# Fitting an antibody to the S4 domain of a tyrosine–tRNA ligase

The target was the S4 RNA-binding domain of *Trichormus variabilis* tyrosine–tRNA ligase: VKLAYLLGATGLCKSTGEGKRKIQEGGVRLDGDRISDADTIFQQPDELQGRVLQVGKNKFVRLVL

The starting binder was an antibody Fv: VH: QVQLVQSGAEVKKPGSSVKVSCKASGYGFEVLLFSWVRQAPGQGLEYLGYIILLLDLINYNEKFKGRVTITADKSTSTAYMELSSLRSEDTAVYYCARRYIVEIGNRQGEVWGQGTMVTVSS VL: DVVMTQSPLSLPVTLGQPASISCRSSQSLYNSRGGNSLNWFQQRPGQSPRRLIYKASIRDSGVPDRFSGSGSGTDFTLKISRVEAEDVGVYYCMQTTHNPRTFGQGTKLEIK

Predicted starting complex, target first:
Amino acid sequence: VKLAYLLGATGLCKSTGEGKRKIQEGGVRLDGDRISDADTIFQQPDELQGRVLQVGKNKFVRLVL
Amino acid sequence: QVQLVQSGAEVKKPGSSVKVSCKASGYGFEVLLFSWVRQAPGQGLEYLGYIILLLDLINYNEKFKGRVTITADKSTSTAYMELSSLRSEDTAVYYCARRYIVEIGNRQGEVWGQGTMVTVSS
Amino acid sequence: DVVMTQSPLSLPVTLGQPASISCRSSQSLYNSRGGNSLNWFQQRPGQSPRRLIYKASIRDSGVPDRFSGSGSGTDFTLKISRVEAEDVGVYYCMQTTHNPRTFGQGTKLEIK
């Protein structure tokens, strides 16, 4: 699954497209670390378990699989 | 209230397959995890696997090596579990459960289906 | 597979008294990102399971505050501060740190 899609699916962004733009703008963090590669992909659930996605300063979700 | 409705009870012969459905009534626009769990008569719970509906991420219990297939239909909010090469020890109640993978505050909310009895007898 | 061992397997309790159920895992359930991924479930007679606790200590939505979870690593406890008649059933722990996800064997809570 693409990070940009996940941002839309979790509601942090309105769409996959907004998700991609937010990554390119440097507004996306995973566990506090900025993600700059808009083509970032997760293939296994273990890559997401317990992680915190952040968009901007105020939007956070924790993933609990 | 959100409900999960599972397909009806099934009686199967050894060597055949069964496909159990689990439909959510009511809609969330949030990312959902559907779990499959079984319980043999008088026994405890055994985890089969899960699917994350909108992401198509799937995890299987390796014990069932190629006998379990978990799928979903996003348009109907329905998850499916198919168990092939059935044996008598597969006789059990099969449950689905659904929850959000996004933790909202300290609560996730998990809902269970009513269970589907699958009986495998020769 | 991670083995989850519950104790006791049968737990008769007097109404209004506390109850305590132990769950021990064969491997640590701690993950630096997600903490201790240990869940507790209740299955009342003739009903589907219901999740009570996740992440070792967080009560799920709608669960009364008389239920509490604690522990870390390999040793976990579910406590009921004051047992009520509706608490009769079988309680299971389940870990989600390791694949496959595994349940304990269950603890049957009965009223004396």

HC and LC mark the antibody's heavy and light chains, each numbered sequentially. All structures and outcomes here were computed, and none was measured.

The site combined a helical patch around target Tyr5, Leu6 and Ala9 with a largely hydrophobic stretch from Val61 to the final residue, Leu65. Target Arg51 and Arg62 added positive charge. The starting antibody, the first lead, laid its third HC loop alongside that stretch.

## 1. HC E30R

HC E30R left predicted binding about the same. Neither glutamate nor arginine held a steady target contact, which may explain why reversing the charge mattered so little. The mutation was not kept.

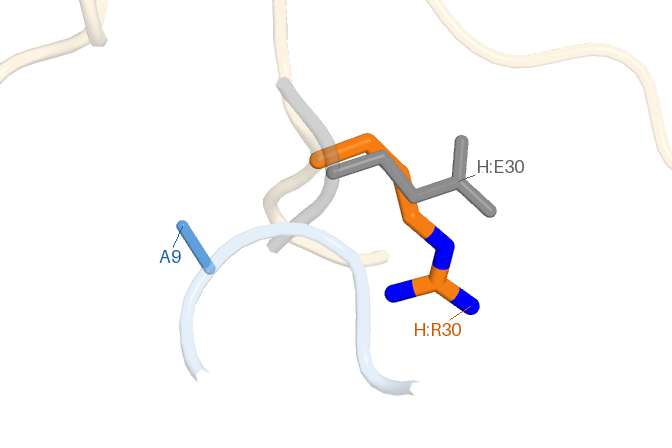
HC E30R near target Ala9, with the old side chain gray, the new one orange and the target blue. The close-ups each come from a single predicted structure, whose polar contacts are dashed; the description keeps to bonds found in a majority of the models.

## 2. HC Q108E

With HC Q108E, the design was expected to bind about as well as the current lead, which stayed. Glutamine had rested against target Val64 and hydrogen-bonded to its backbone. Glutamate did neither, suggesting those contacts were dispensable.

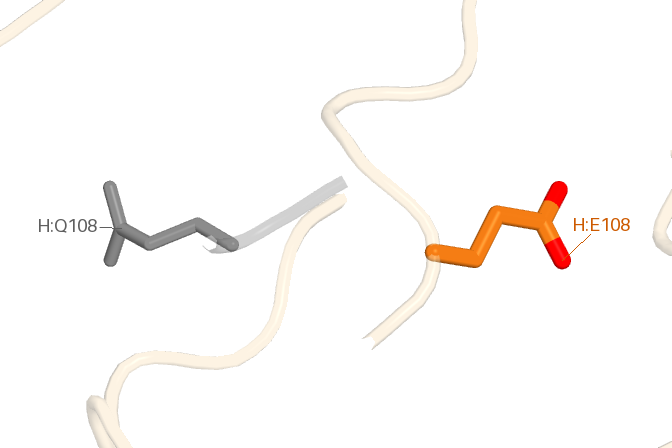
HC Q108E, with the old binder overlaid on the new pose and no target residue near enough to draw.

## 3. HC L55P + I101L + E103Y + LC N99F

HC L55P + I101L + E103Y + LC N99F was expected to be a weaker binder. HC Leu55 had covered target Val1, Tyr5 and Leu6, HC Ile101 had touched target Leu63, and HC Glu103 had formed a salt bridge with target Arg62. The variant could not be placed reliably, leaving the cause unclear.

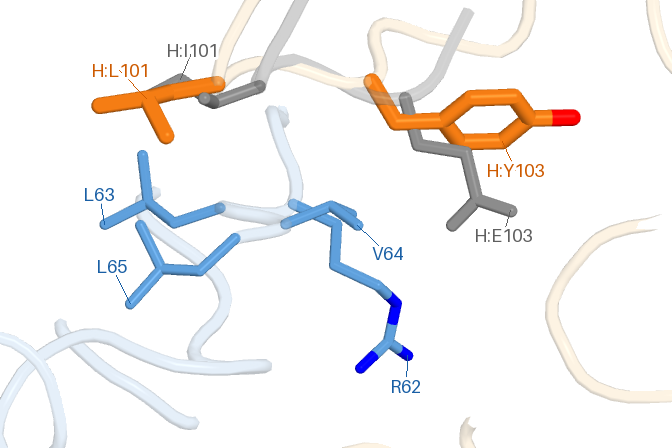
HC I101L + E103Y beside target Arg62, Leu63, Val64 and Leu65.

## 4. HC V31L + L54Y + I101L + LC R33Q

Weaker binding was predicted for HC V31L + L54Y + I101L + LC R33Q. The mutations enlarged two side chains facing the target helix and removed the charge that had paired LC Arg33 with target Asp31. Either could have hurt, but no dependable pose emerged.

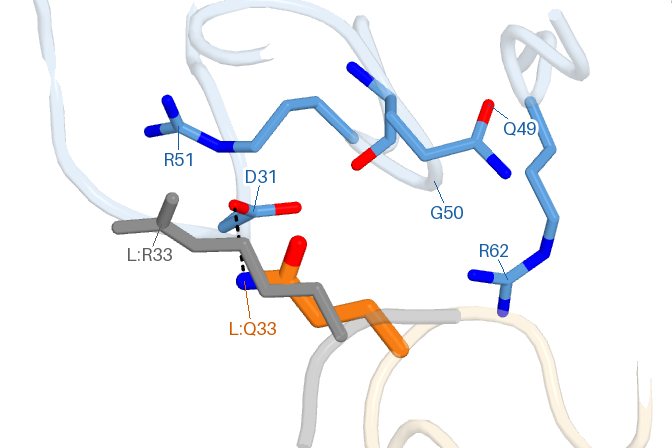
LC R33Q near target Asp31, Gly50, Arg51 and Arg62.

## 5. HC L54V

HC L54V was expected to make a stronger binder, and this design became the current lead. Leucine had only grazed target Tyr5, whereas valine nestled against Tyr5, Leu6 and Ala9. HC Glu30 also gained a hydrogen bond to target Tyr5. The shorter, branched side chain probably let the loop sit more snugly on the helix.

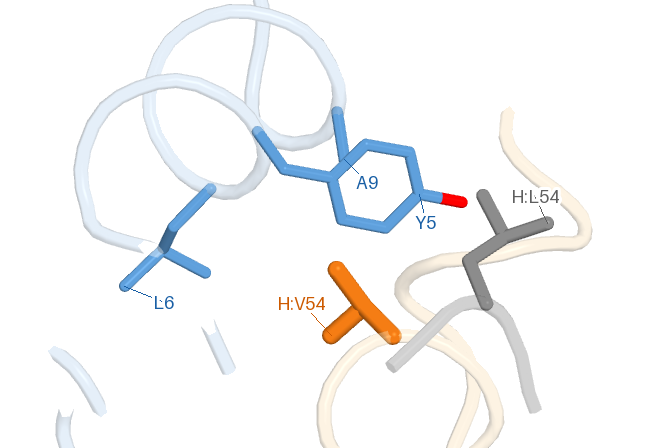
HC L54V against target Tyr5, Leu6 and Ala9.

## 6. HC R99H + Q108E + LC R33Y + D60A

Combining HC R99H + Q108E + LC R33Y + D60A gave a weaker predicted binder. HC Arg99 had hydrogen-bonded to the backbones of target Val64 and Leu65, but the shorter histidine reached only Val64. LC Tyr33 lay against target Gly50 and Arg51 without arginine's bond to the Asp46 backbone. Either lost bond may have contributed.

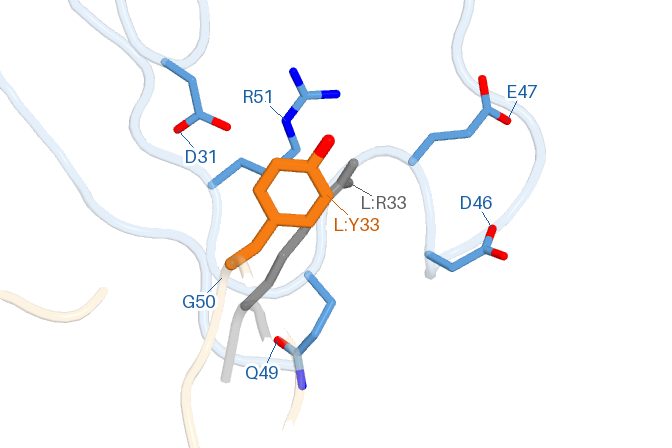
LC R33Y near target Asp46, Gly50 and Arg51.

## 7. HC V54L + Y100M + V102L + E103A

HC V54L + Y100M + V102L + E103A was expected to weaken binding. Restoring HC Leu54 gave up contact with target Ala9. HC Ala103 kept the backbone bond to target Arg62 but no longer touched Val64. Contacts at the other two positions held, so lost packing was a plausible cause.

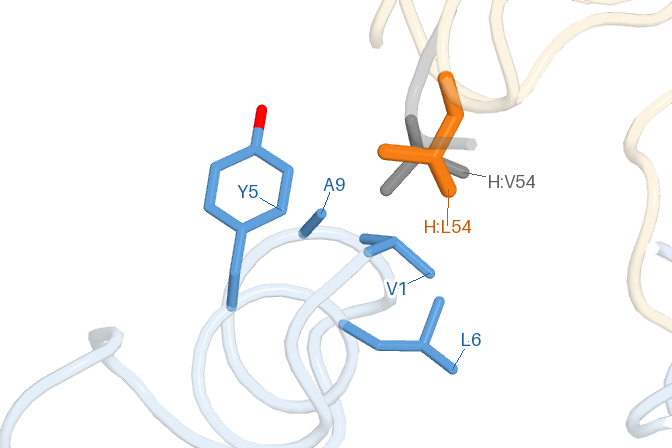
HC V54L beside target Val1, Tyr5, Leu6 and Ala9.

## 8. HC R99L + I101V + I104L + LC K55F

The prediction for HC R99L + I101V + I104L + LC K55F was a weaker binder. The HC Leu99 side chain could not hydrogen-bond to target Val64 and Leu65. The pose shifted, and HC Val31 and Val54 lost target Ala9. Broader packing by LC Phe55, across target Gln49, Gly50, Arg62 and Val64, apparently did not compensate.

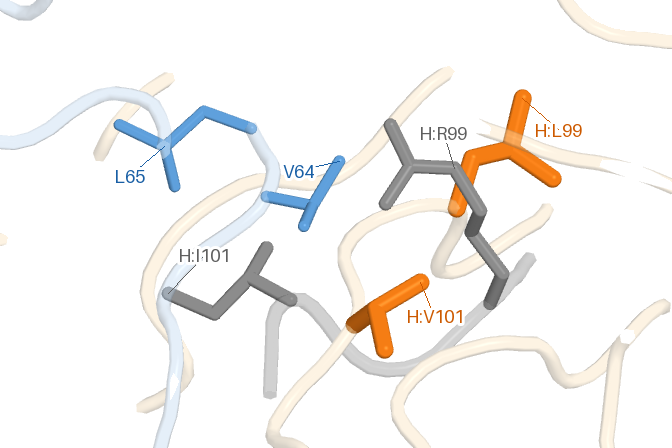
HC R99L + I101V beside target Val64 and Leu65.

## 9. HC Y100S + V102P + I104V + G105D

With HC Y100S + V102P + I104V + G105D, a weaker binder was expected. HC Pro102 still touched target Thr10 and Val61, but the shortened HC Val104 lost Val61. Farther away, HC Val54 let go of target Leu6 and Ala9, suggesting the changes had disturbed the fit on the helix.

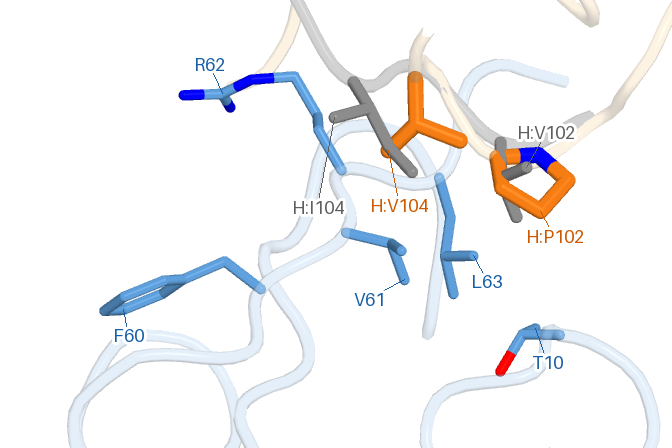
HC V102P + I104V near target Thr10, Phe60 and Val61.

## 10. HC R99L

Alone, HC R99L was expected to give a far weaker binder, with no reliable pose. Arginine had donated hydrogen bonds to the backbones of target Val64 and Leu65, which leucine's side chain cannot do. Together with the earlier replacements here, this suggested that HC Arg99 anchored the end of the target chain.

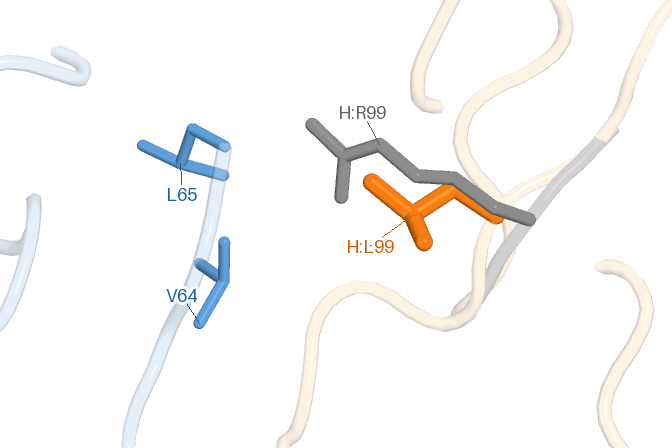
HC R99L beside target Val64 and Leu65.

## 11. HC Y100L

Predicted binding hardly moved with HC Y100L, and the current lead stayed. Both side chains merely brushed target Val64, so the aromatic ring seemed to add little.

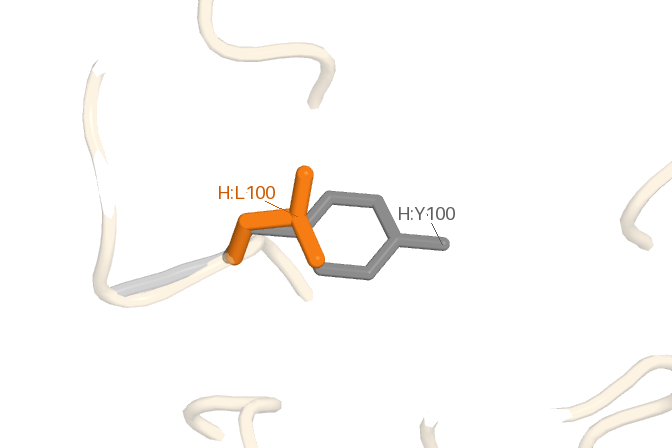
HC Y100L, with no target residue close enough to show.

## 12. HC V31Y

HC V31Y was expected to be a much weaker binder. Valine had fitted against target Ala9 and Thr10. Tyrosine was probably too bulky so close to the helix, although the pose was too uncertain to confirm a clash.

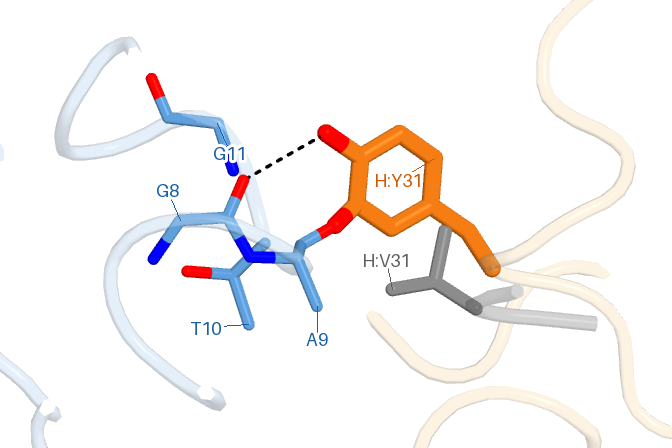
HC V31Y near target Gly8, Ala9, Thr10 and Gly11.

## 13. LC G34L

A stronger binder was predicted with LC G34L, which joined HC L54V in the current lead. Glycine had made no lasting contact, while leucine reached target Gln49, Gly50 and Val64. Neighbouring LC Arg33 gained a hydrogen bond to the target Gln49 backbone. The added hydrophobic side chain appeared to fill unused space.

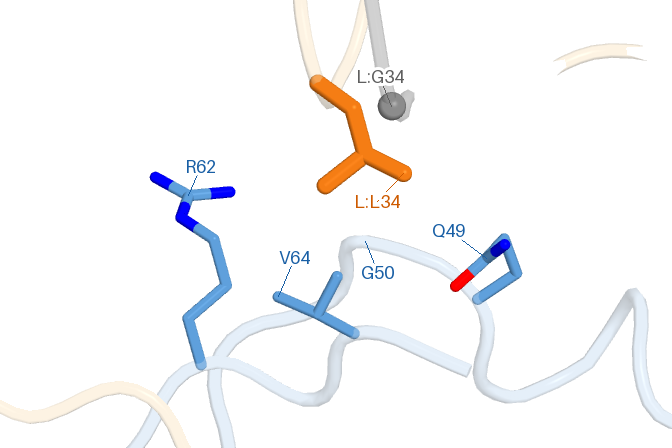
LC G34L among target Gln49, Gly50, Arg62 and Val64.

## 14. LC S37L

LC S37L was expected to bind much like the current lead and was not adopted. Serine had made no steady contact and leucine only skimmed target Gln49, probably burying too little surface to matter.

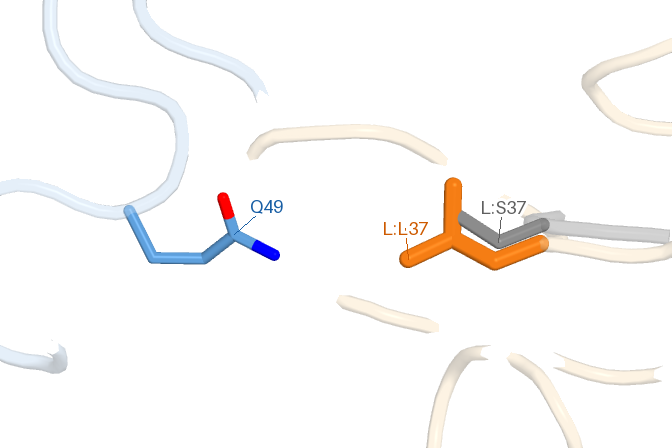
LC S37L near target Gln49.

## 15. LC R33D

LC R33D weakened predicted binding. Arginine had lain against target Gly50 and Arg51 and hydrogen-bonded with Gln49 and Arg62, while aspartate made only glancing contacts. A negative charge might seem to suit target Arg51, but arginine's reach apparently outweighed the repulsion between like charges.

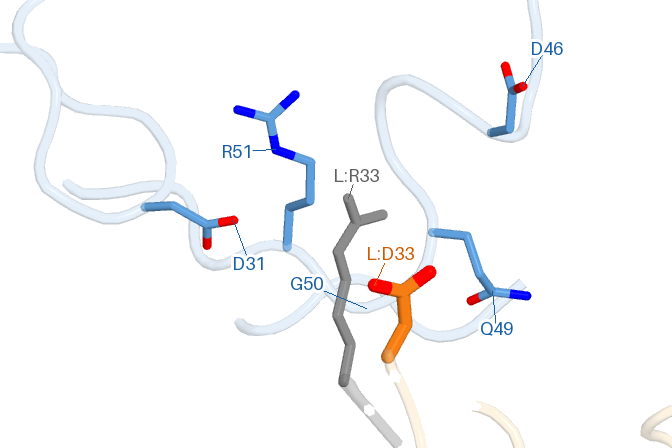
LC R33D near target Asp31, Gln49, Gly50 and Arg51.

## 16. HC Y100S + I104V + LC S37L + T97L

HC Y100S + I104V + LC S37L + T97L was expected to be a stronger binder, and all four mutations entered the current lead. Their own contacts did not explain this: HC Val104 lost target Val61, LC Leu37 grazed target Gln49, and the others held no steady contact.

The benefit may have been indirect, since HC Glu103 gained a salt bridge to target Arg62 and LC Leu34 settled against the same residue. No single mutation could be credited.

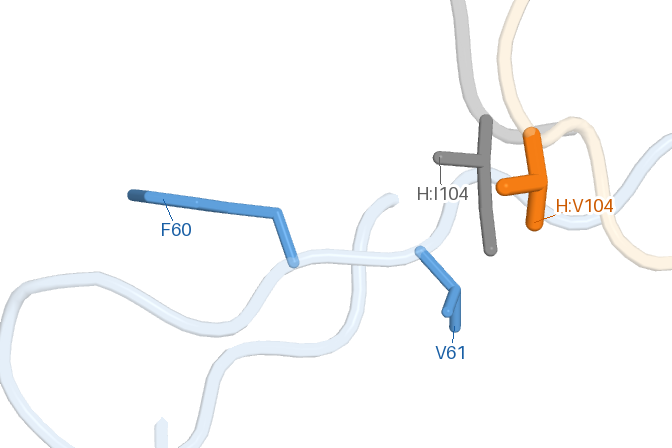
HC I104V near target Phe60 and Val61.

## 17. HC L33G + L55M + R99V + LC R33Q

Far weaker binding was expected from HC L33G + L55M + R99V + LC R33Q, which yielded no trustworthy pose. All three original HC residues had contacted target Leu65, and LC Arg33 had lain along target Gly50 and Arg51. Losing HC Arg99 was a likely contributor, given design 10.

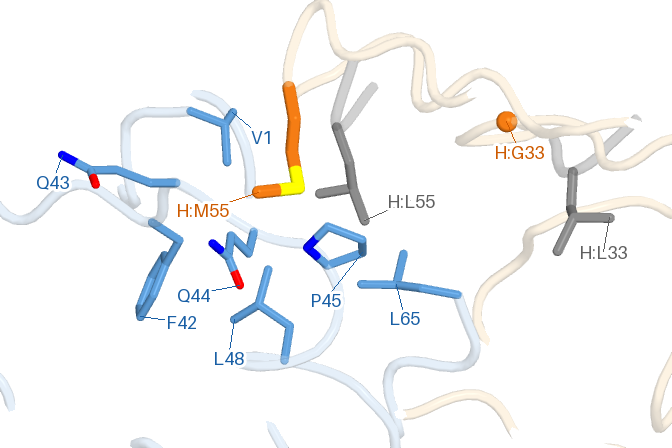
HC L33G + L55M near target Val1, Pro45 and Leu65.

## What this target wants

Design 16 was the best overall, carrying HC L54V + Y100S + I104V + LC G34L + S37L + T97L. It was expected to be a far stronger binder than the start, with moderate confidence in its modelled interface.

Its sequence was: VH: QVQLVQSGAEVKKPGSSVKVSCKASGYGFEVLLFSWVRQAPGQGLEYLGYIILVLDLINYNEKFKGRVTITADKSTSTAYMELSSLRSEDTAVYYCARRSIVEVGNRQGEVWGQGTMVTVSS VL: DVVMTQSPLSLPVTLGQPASISCRSSQSLYNSRLGNLLNWFQQRPGQSPRRLIYKASIRDSGVPDRFSGSGSGTDFTLKISRVEAEDVGVYYCMQTLHNPRTFGQGTKLEIK

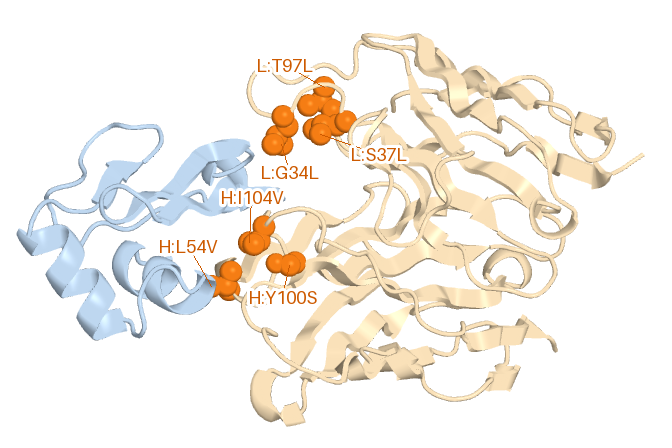
The final complex, with the target pale blue, the binder pale orange and side chains differing from the start as orange spheres.

The predictions favored hydrogen bonds to the target's exposed backbone. HC Arg99 held target Val64 and Leu65 through its long, polar side chain. HC Ile101 and Glu103 paired backbones with target Val64 and Arg62, the glutamate adding a salt bridge.

Around that core, they favored compact valines at HC 31 and 54 against the helix, a hydrophobic leucine at LC 34 against target Gly50 and Val64, and a long arginine at LC 33. They disfavored a bulky ring at HC 31, a short acid at LC 33, and every design that replaced HC Arg99.